Q: What are the target and the starting binder?

A: The target is an unannotated protein, or perhaps one domain of it, from an unclassified Lentimonas: MISRGDMERRIDLSAAMTASLSFDWKAASLEGSDVFYVEIDDDGGGSNLQTIDAADINSAWARETIDLSGFAFGADMKIRFNGEMSGNGDFVYLDNIVIE

The binder is a nanobody, numbered sequentially along its chain: QVQLQESGGGLVQPGGSLRLSCAASGSISSIGDMGWYRQDPGKGRELVALISSRGRPNYAGSVKGRFTISRDNAKNTVYLEMSSLKPEDTAVYYCNALIREGDRPLRPFWGQGTQVTVSS

Folding the sequences together gives this model.
Amino acid sequence: MISRGDMERRIDLSAAMTASLSFDWKAASLEGSDVFYVEIDDDGGGSNLQTIDAADINSAWARETIDLSGFAFGADMKIRFNGEMSGNGDFVYLDNIVIE
Amino acid sequence: QVQLQESGGGLVQPGGSLRLSCAASGSISSIGDMGWYRQDPGKGRELVALISSRGRPNYAGSVKGRFTISRDNAKNTVYLEMSSLKPEDTAVYYCNALIREGDRPLRPFWGQGTQVTVSS
Repeated sequence: MISRGDMERRIDLSAAMTASLSFDWKAASLEGSDVFYVEIDDDGGGSNLQTIDAADINSAWARETIDLSGFAFGADMKIRFNGEMSGNGDFVYLDNIVIE
Repeated sequence: QVQLQESGGGLVQPGGSLRLSCAASGSISSIGDMGWYRQDPGKGRELVALISSRGRPNYAGSVKGRFTISRDNAKNTVYLEMSSLKPEDTAVYYCNALIREGDRPLRPFWGQGTQVTVSS
């Protein structure tokens, strides 16, 4: 559950030829300027993978898969989940986060 | 094959303006986020501006109030209108878009880059 702030994981993709990021998500009670970003840092810097905002509110879990093959794979990559929510009841829920 | 093509870079004096364009072409089922990044030699790539498929912009603090991102979903094109340009805005600017080809997962694509130089 993310309301405000970020969560980050380091991963080593230096031996990978391909990779994808998959995650389950549910967006509850997003309003106005509420926004949630999925980001990746590779050796060349940070990039956005996905934006979730109030137009994406859902009542059931959804799963997203993003092919990472456009990035420079290295040993010190980071996947970041970053929320900018204004209200106490404004959350994005995350589960089953897989990098394979 | 999907391609992103940037245009609109060049040499401009401080205080000047430029408009960058980036068009996506190829077998595109949908486009998610589009954006602009920039890179100086020897430095990491820096986010400049993002725009979601629904049109929600997000800007780096260093360009907020001076740059405007927009998109035309009918043309699969993203724009960056840059004003009040400063020497520190000099960089290669890269277009980025998250694109679905056919029934494949969303995948990030990058343009080849366009040089912006701000100097007198």

Q: Where is the site?

A: It covers the target's strands around V35–E39, S47–T51 and E64–D67, plus neighboring loops, and mixes acidic side chains with hydrophobic ones such as L49, I66 and F71. Every structure and binding outcome here is computed, not measured. The starting nanobody cannot be placed confidently on the target.

Q: Is R54H, in CDR2, predicted to be neutral for binding?

A: No, beneficial. A defined pose emerges, with H54 against target A55 and hydrogen-bonded to D56. The compact ring may suit this loop better than a long arginine. This becomes the working design.

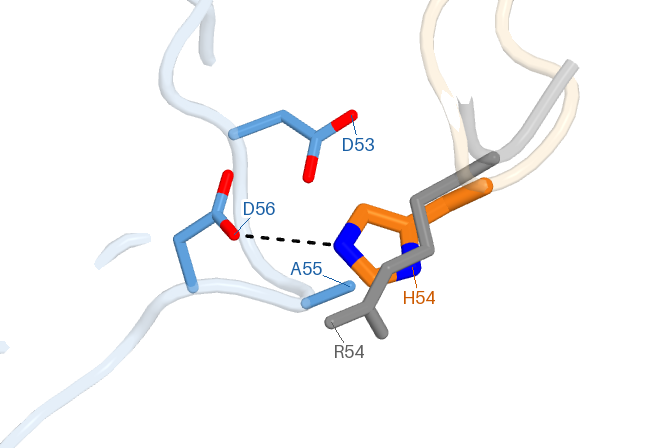
R54H near target D53, A55 and D56, with the old side chain gray, the new one orange and target residues blue. These views use one predicted model apiece and draw its polar contacts as dashes; only those that persist from model to model count as bonds in the text.

Q: Would H54Y with R107K be expected to raise or lower binding?

A: Lower it, most likely. H54 has its contacts with target A55 and D56, and R107, in CDR3, lies against D67. The variant has no reliable pose. Size may matter at 54 and shape at 107, but the two are not separated.

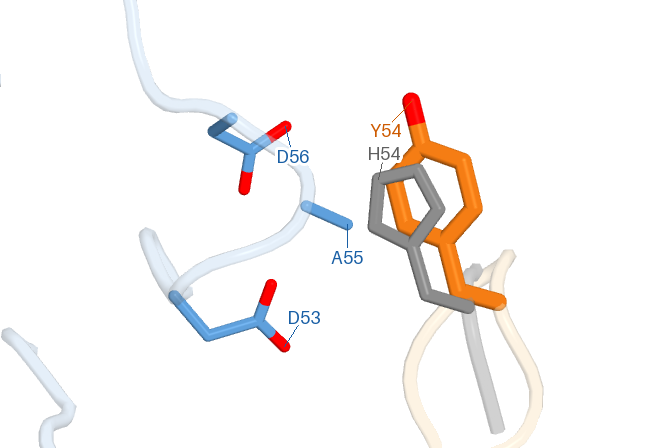
H54Y near target D53, A55 and D56.

Q: Say we introduce R56M and P108K. Gain, loss or no real change?

A: A predicted loss, and the pose becomes uncertain. In CDR2, R56 hydrogen-bonds to the backbone of target S33 and rests on S33, V35 and D53; methionine cannot donate that bond. In CDR3, P108 sits on target F71, perhaps a poor neighbor for lysine's charge.

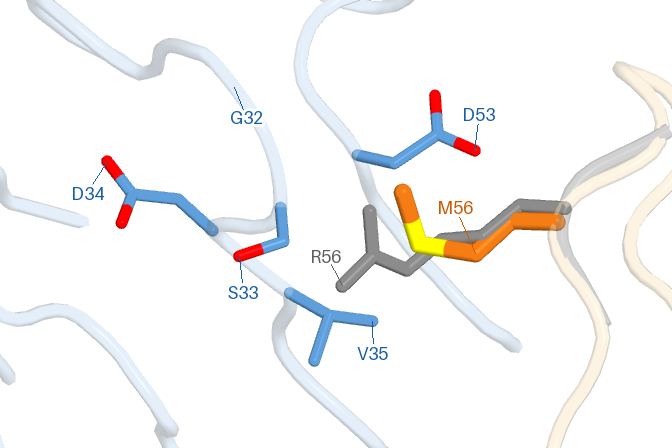
R56M beside target G32–V35 and D53.

Q: Is N96Y with P108D likely to harm binding?

A: Yes, likely very harmful, leaving no dependable pose. N96, in CDR3, only grazes target N48, so it has little contact to lose. Aspartate at 108 would bring negative charge to target F71 on an already acidic surface, though tyrosine's bulk could also contribute.

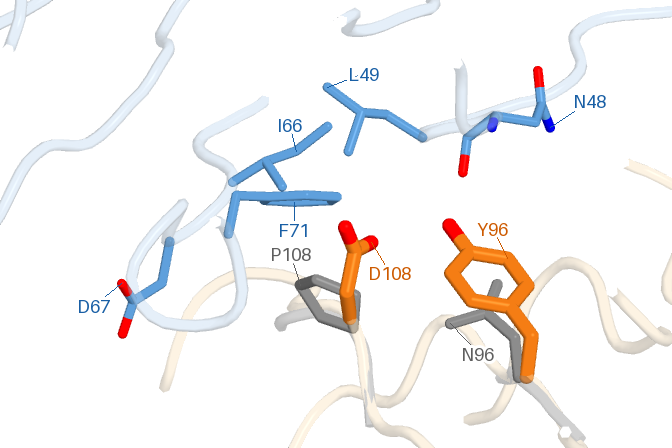
P108D and N96Y laid onto the earlier pose, with target N48, L49, I66, D67 and F71.

Q: What consequence do R100M and P105R, both in CDR3, have?

A: Predicted binding becomes much weaker, with no settled pose. R100 forms a salt bridge with target E64, which methionine cannot make. P105 rests on target T65, and removing its ring may loosen the loop.

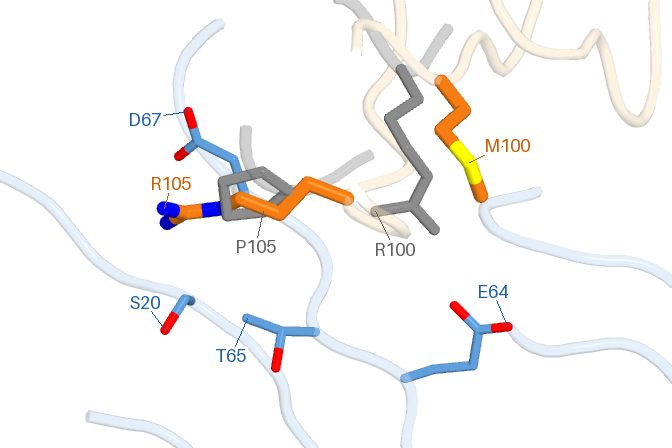
P105R and R100M with target S20, E64, T65 and D67.

Q: Is S52H with L106F neutral in the predictions?

A: No, strongly detrimental. S52, in CDR2, touches target T51. L106, in CDR3, lies on target E64 and forms backbone hydrogen bonds with T65 and D67, much like a neighboring strand. The pose is no longer clear, possibly because one or both rings fit poorly.

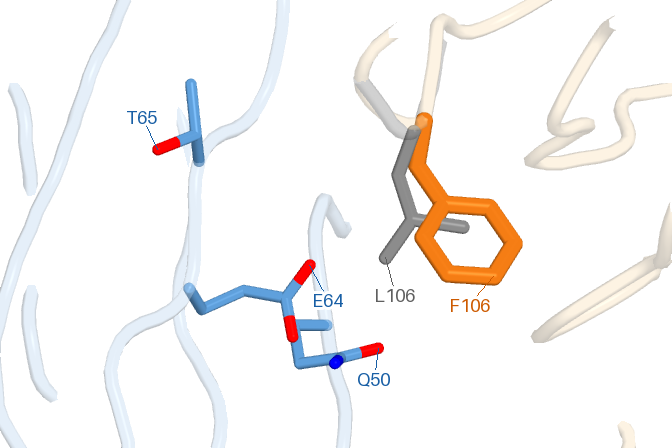
L106F near target Q50, E64 and T65.

Q: Should R100M with P108A raise or lower binding?

A: Lower it sharply, most likely, with no trustworthy pose. The charge that pairs with target E64 goes, as does the proline on F71. Two large losses share R100M, which suggests the salt bridge matters without isolating it.

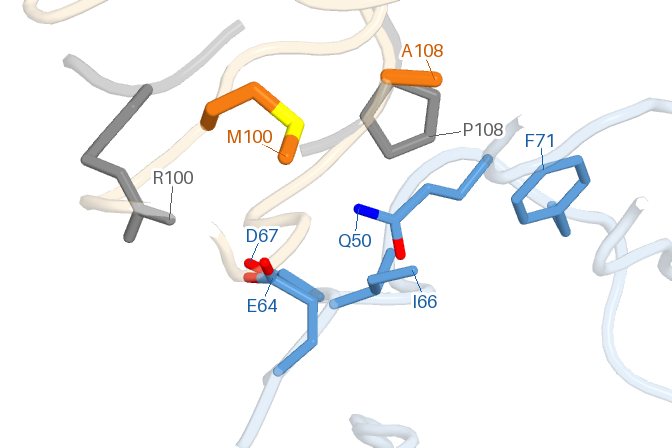
P108A and R100M laid onto the earlier pose, with target Q50, E64, I66, D67 and F71.

Q: Suppose we make P105I and P108S. Gain, loss or no real change?

A: A computed loss. These prolines rest on target T65 and F71, and without them the binder's placement is uncertain. CDR3 may become too flexible, or serine may cover F71 poorly.

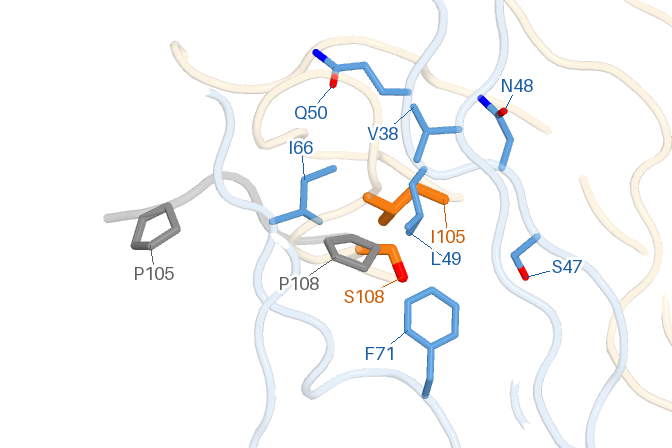
P105I and P108S laid onto the earlier pose, with target V38, S47–Q50, I66 and F71.

Q: Is D33T with S52Y likely to be harmful?

A: Yes, severely so by prediction, and no firm pose remains. D33, in CDR1, hydrogen-bonds to target N48 and to T51's side chain and backbone, while touching Q50. Threonine probably cannot reproduce that network, and tyrosine at 52 may crowd target T51.

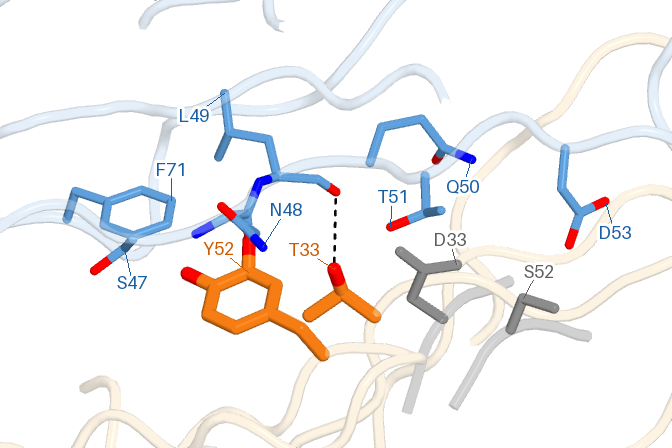
D33T and S52Y with target S47–T51, D53 and F71.

Q: What do H54L and L98F do to binding?

A: Modelled binding becomes far weaker, with the pose unresolved. Leucine cannot keep H54's hydrogen bond to target D56. L98, in CDR3, lies against target Q50, where a rigid ring may be awkward.

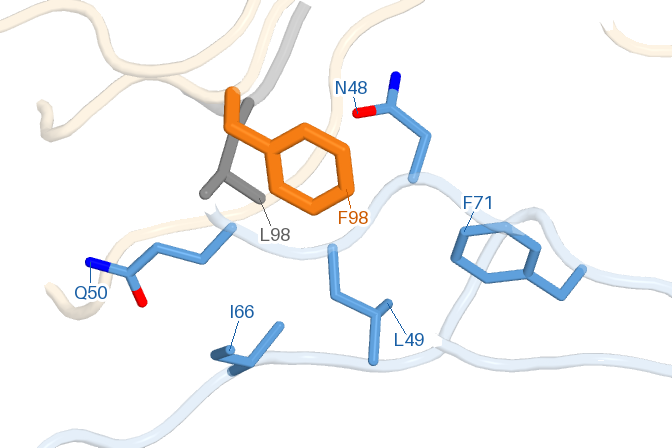
L98F beside target N48–Q50, I66 and F71.

Q: Is L106R with R107D expected to be neutral?

A: No, very detrimental, with no convincing pose. Both residues lie along the target's E64–D67 strand. Aspartate at 107 would face target D67, so repulsion is plausible, and arginine at 106 may disturb the backbone pairing.

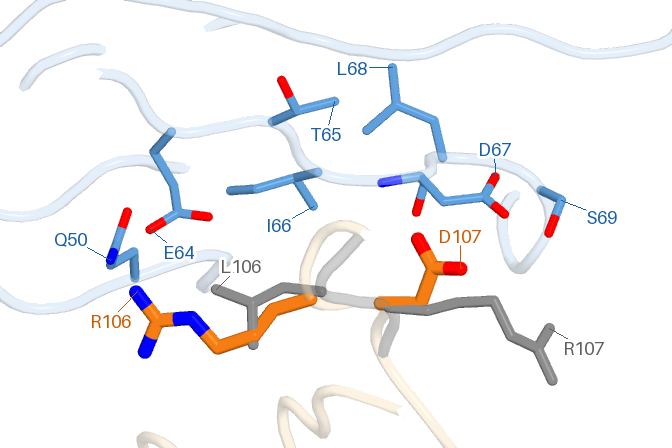
L106R and R107D laid onto the earlier pose, with target Q50 and E64–S69.

Q: Would R56S raise or lower predicted binding?

A: Neither; it likely stays about the same. Serine trades arginine's contacts with target S33, V35 and D53 for a hydrogen bond to D53. The long side chain thus seems dispensable, although the working design keeps R56.

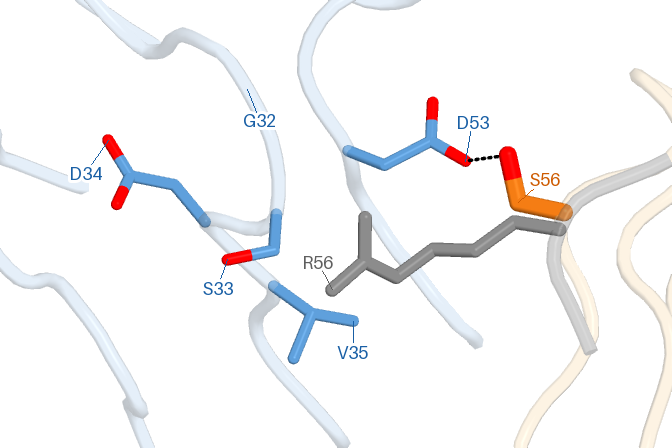
R56S beside target G32–V35 and D53.

Q: Say we engineer in N58D and L98M. Gain, loss or no real change?

A: A large predicted gain. In CDR2, D58 keeps asparagine's hydrogen bond to target Y37. M98 settles on target L49, whereas leucine touched Q50, and P108 adds contact with target G70. A flexible hydrophobic chain plausibly suits L49, but the credit belongs to the pair. Both enter the working design.

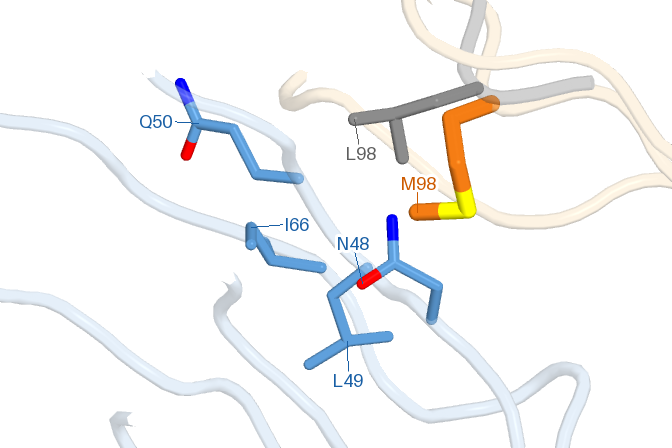
L98M beside target N48–Q50 and I66.

Q: Is M98Q likely to hurt binding?

A: Yes, likely by a lot. Glutamine still touches target L49 and adds a hydrogen bond to N48's backbone, while L106 gains one with target T65. However, binder L50, S52 and P108 lose contact with target Y37, T51 and G70, respectively. Since the two side chains are similar in length, this single replacement suggests that hydrophobicity matters here.

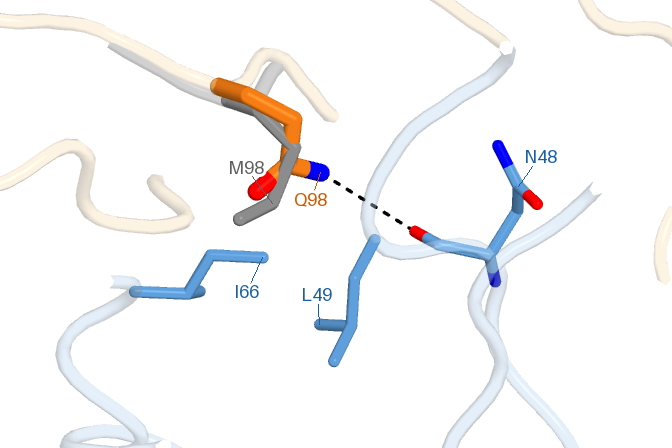
M98Q beside target N48, L49 and I66.

Q: What consequence do D58R and P105H have?

A: Predicted binding becomes stronger. R58 gives up aspartate's hydrogen bond to target Y37 but lies against that residue, forms a salt bridge with E39 and hydrogen-bonds to N48. H105 touches target T65 as proline did. Binder W110 gains a bond to target G70's backbone, while binder L50 leaves target Y37. The charge pairing is a plausible cause, though not isolated, and both replacements are kept.

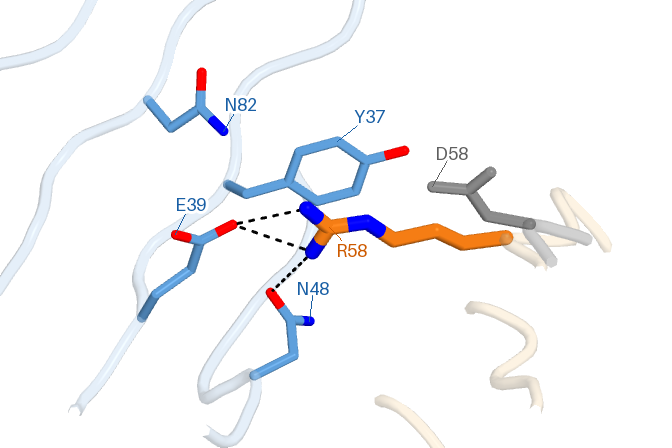
D58R with target Y37, E39, N48 and N82.

Q: Is S52L a neutral change?

A: Yes, roughly neutral by prediction. Leucine touches target T51 as serine does. H54 switches its hydrogen bond from target D56 to D53, D33 loses contact with target Q50, and R58 loses its bond to target N48. Some extra bulk is apparently tolerated, but S52 stays.

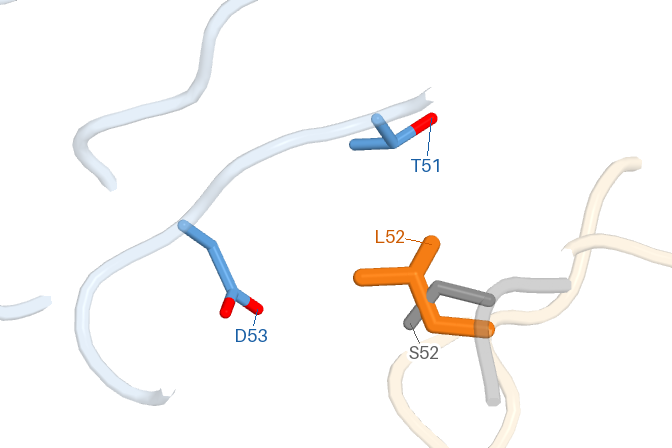
S52L near target T51 and D53.

Q: Would H54S with P108R be expected to raise or lower binding?

A: Lower it, most likely, and the binder adopts a different pose. S54 makes no lasting contact, where histidine held target A55 and D56. Position 108 leaves target G70 and F71, its arginine instead meeting Y37, E39 and N48. Even with a salt bridge to E39, this arrangement apparently does not make up the loss.

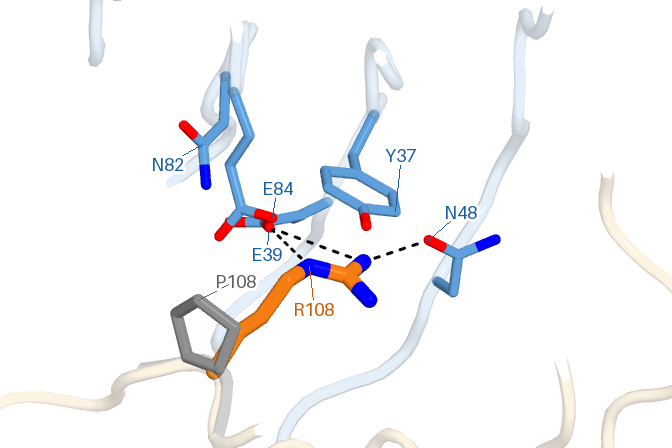
P108R, with the old binder laid onto the new pose, near target Y37, E39, N48, N82 and E84.

Q: Which design comes out best?

A: The one from the D58R and P105H step, which differs from the start by R54H, N58R, L98M and P105H: QVQLQESGGGLVQPGGSLRLSCAASGSISSIGDMGWYRQDPGKGRELVALISSHGRPRYAGSVKGRFTISRDNAKNTVYLEMSSLKPEDTAVYYCNAMIREGDRHLRPFWGQGTQVTVSS

Its predicted binding is far better than the start's, and its modelled interface is moderately confident.

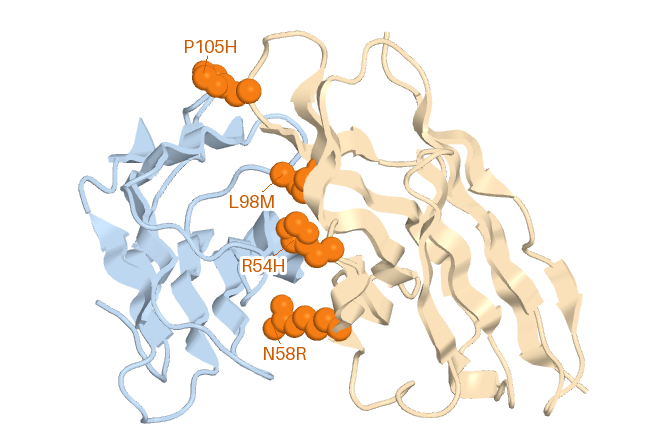
The final complex, with the target pale blue, the binder pale orange and side chains that differ from the start as orange spheres.

Q: What does this target want from a binder?

A: The predictions favor histidine at binder position 54, by target A55 and D56, and a flexible hydrophobic residue at 98, on target L49. They favor arginines at 58 and 100, facing target E39 and E64. The best design also keeps D33 bonded to target N48 and T51, L106 and R107 along target I66 and D67, and P108 on target G70 and F71. Its framework contributes too, with binder Y37 and R45 contacting the target's D42–N48 stretch.

There is latitude for leucine at 52, serine at 56 and histidine at 105. The predictions argue against glutamine at 98. More tentatively, because these replacements come in pairs, they discourage aromatic rings at 52, 98 and 106, acids at 107 and 108, and giving up D33, H54, R100 or P108.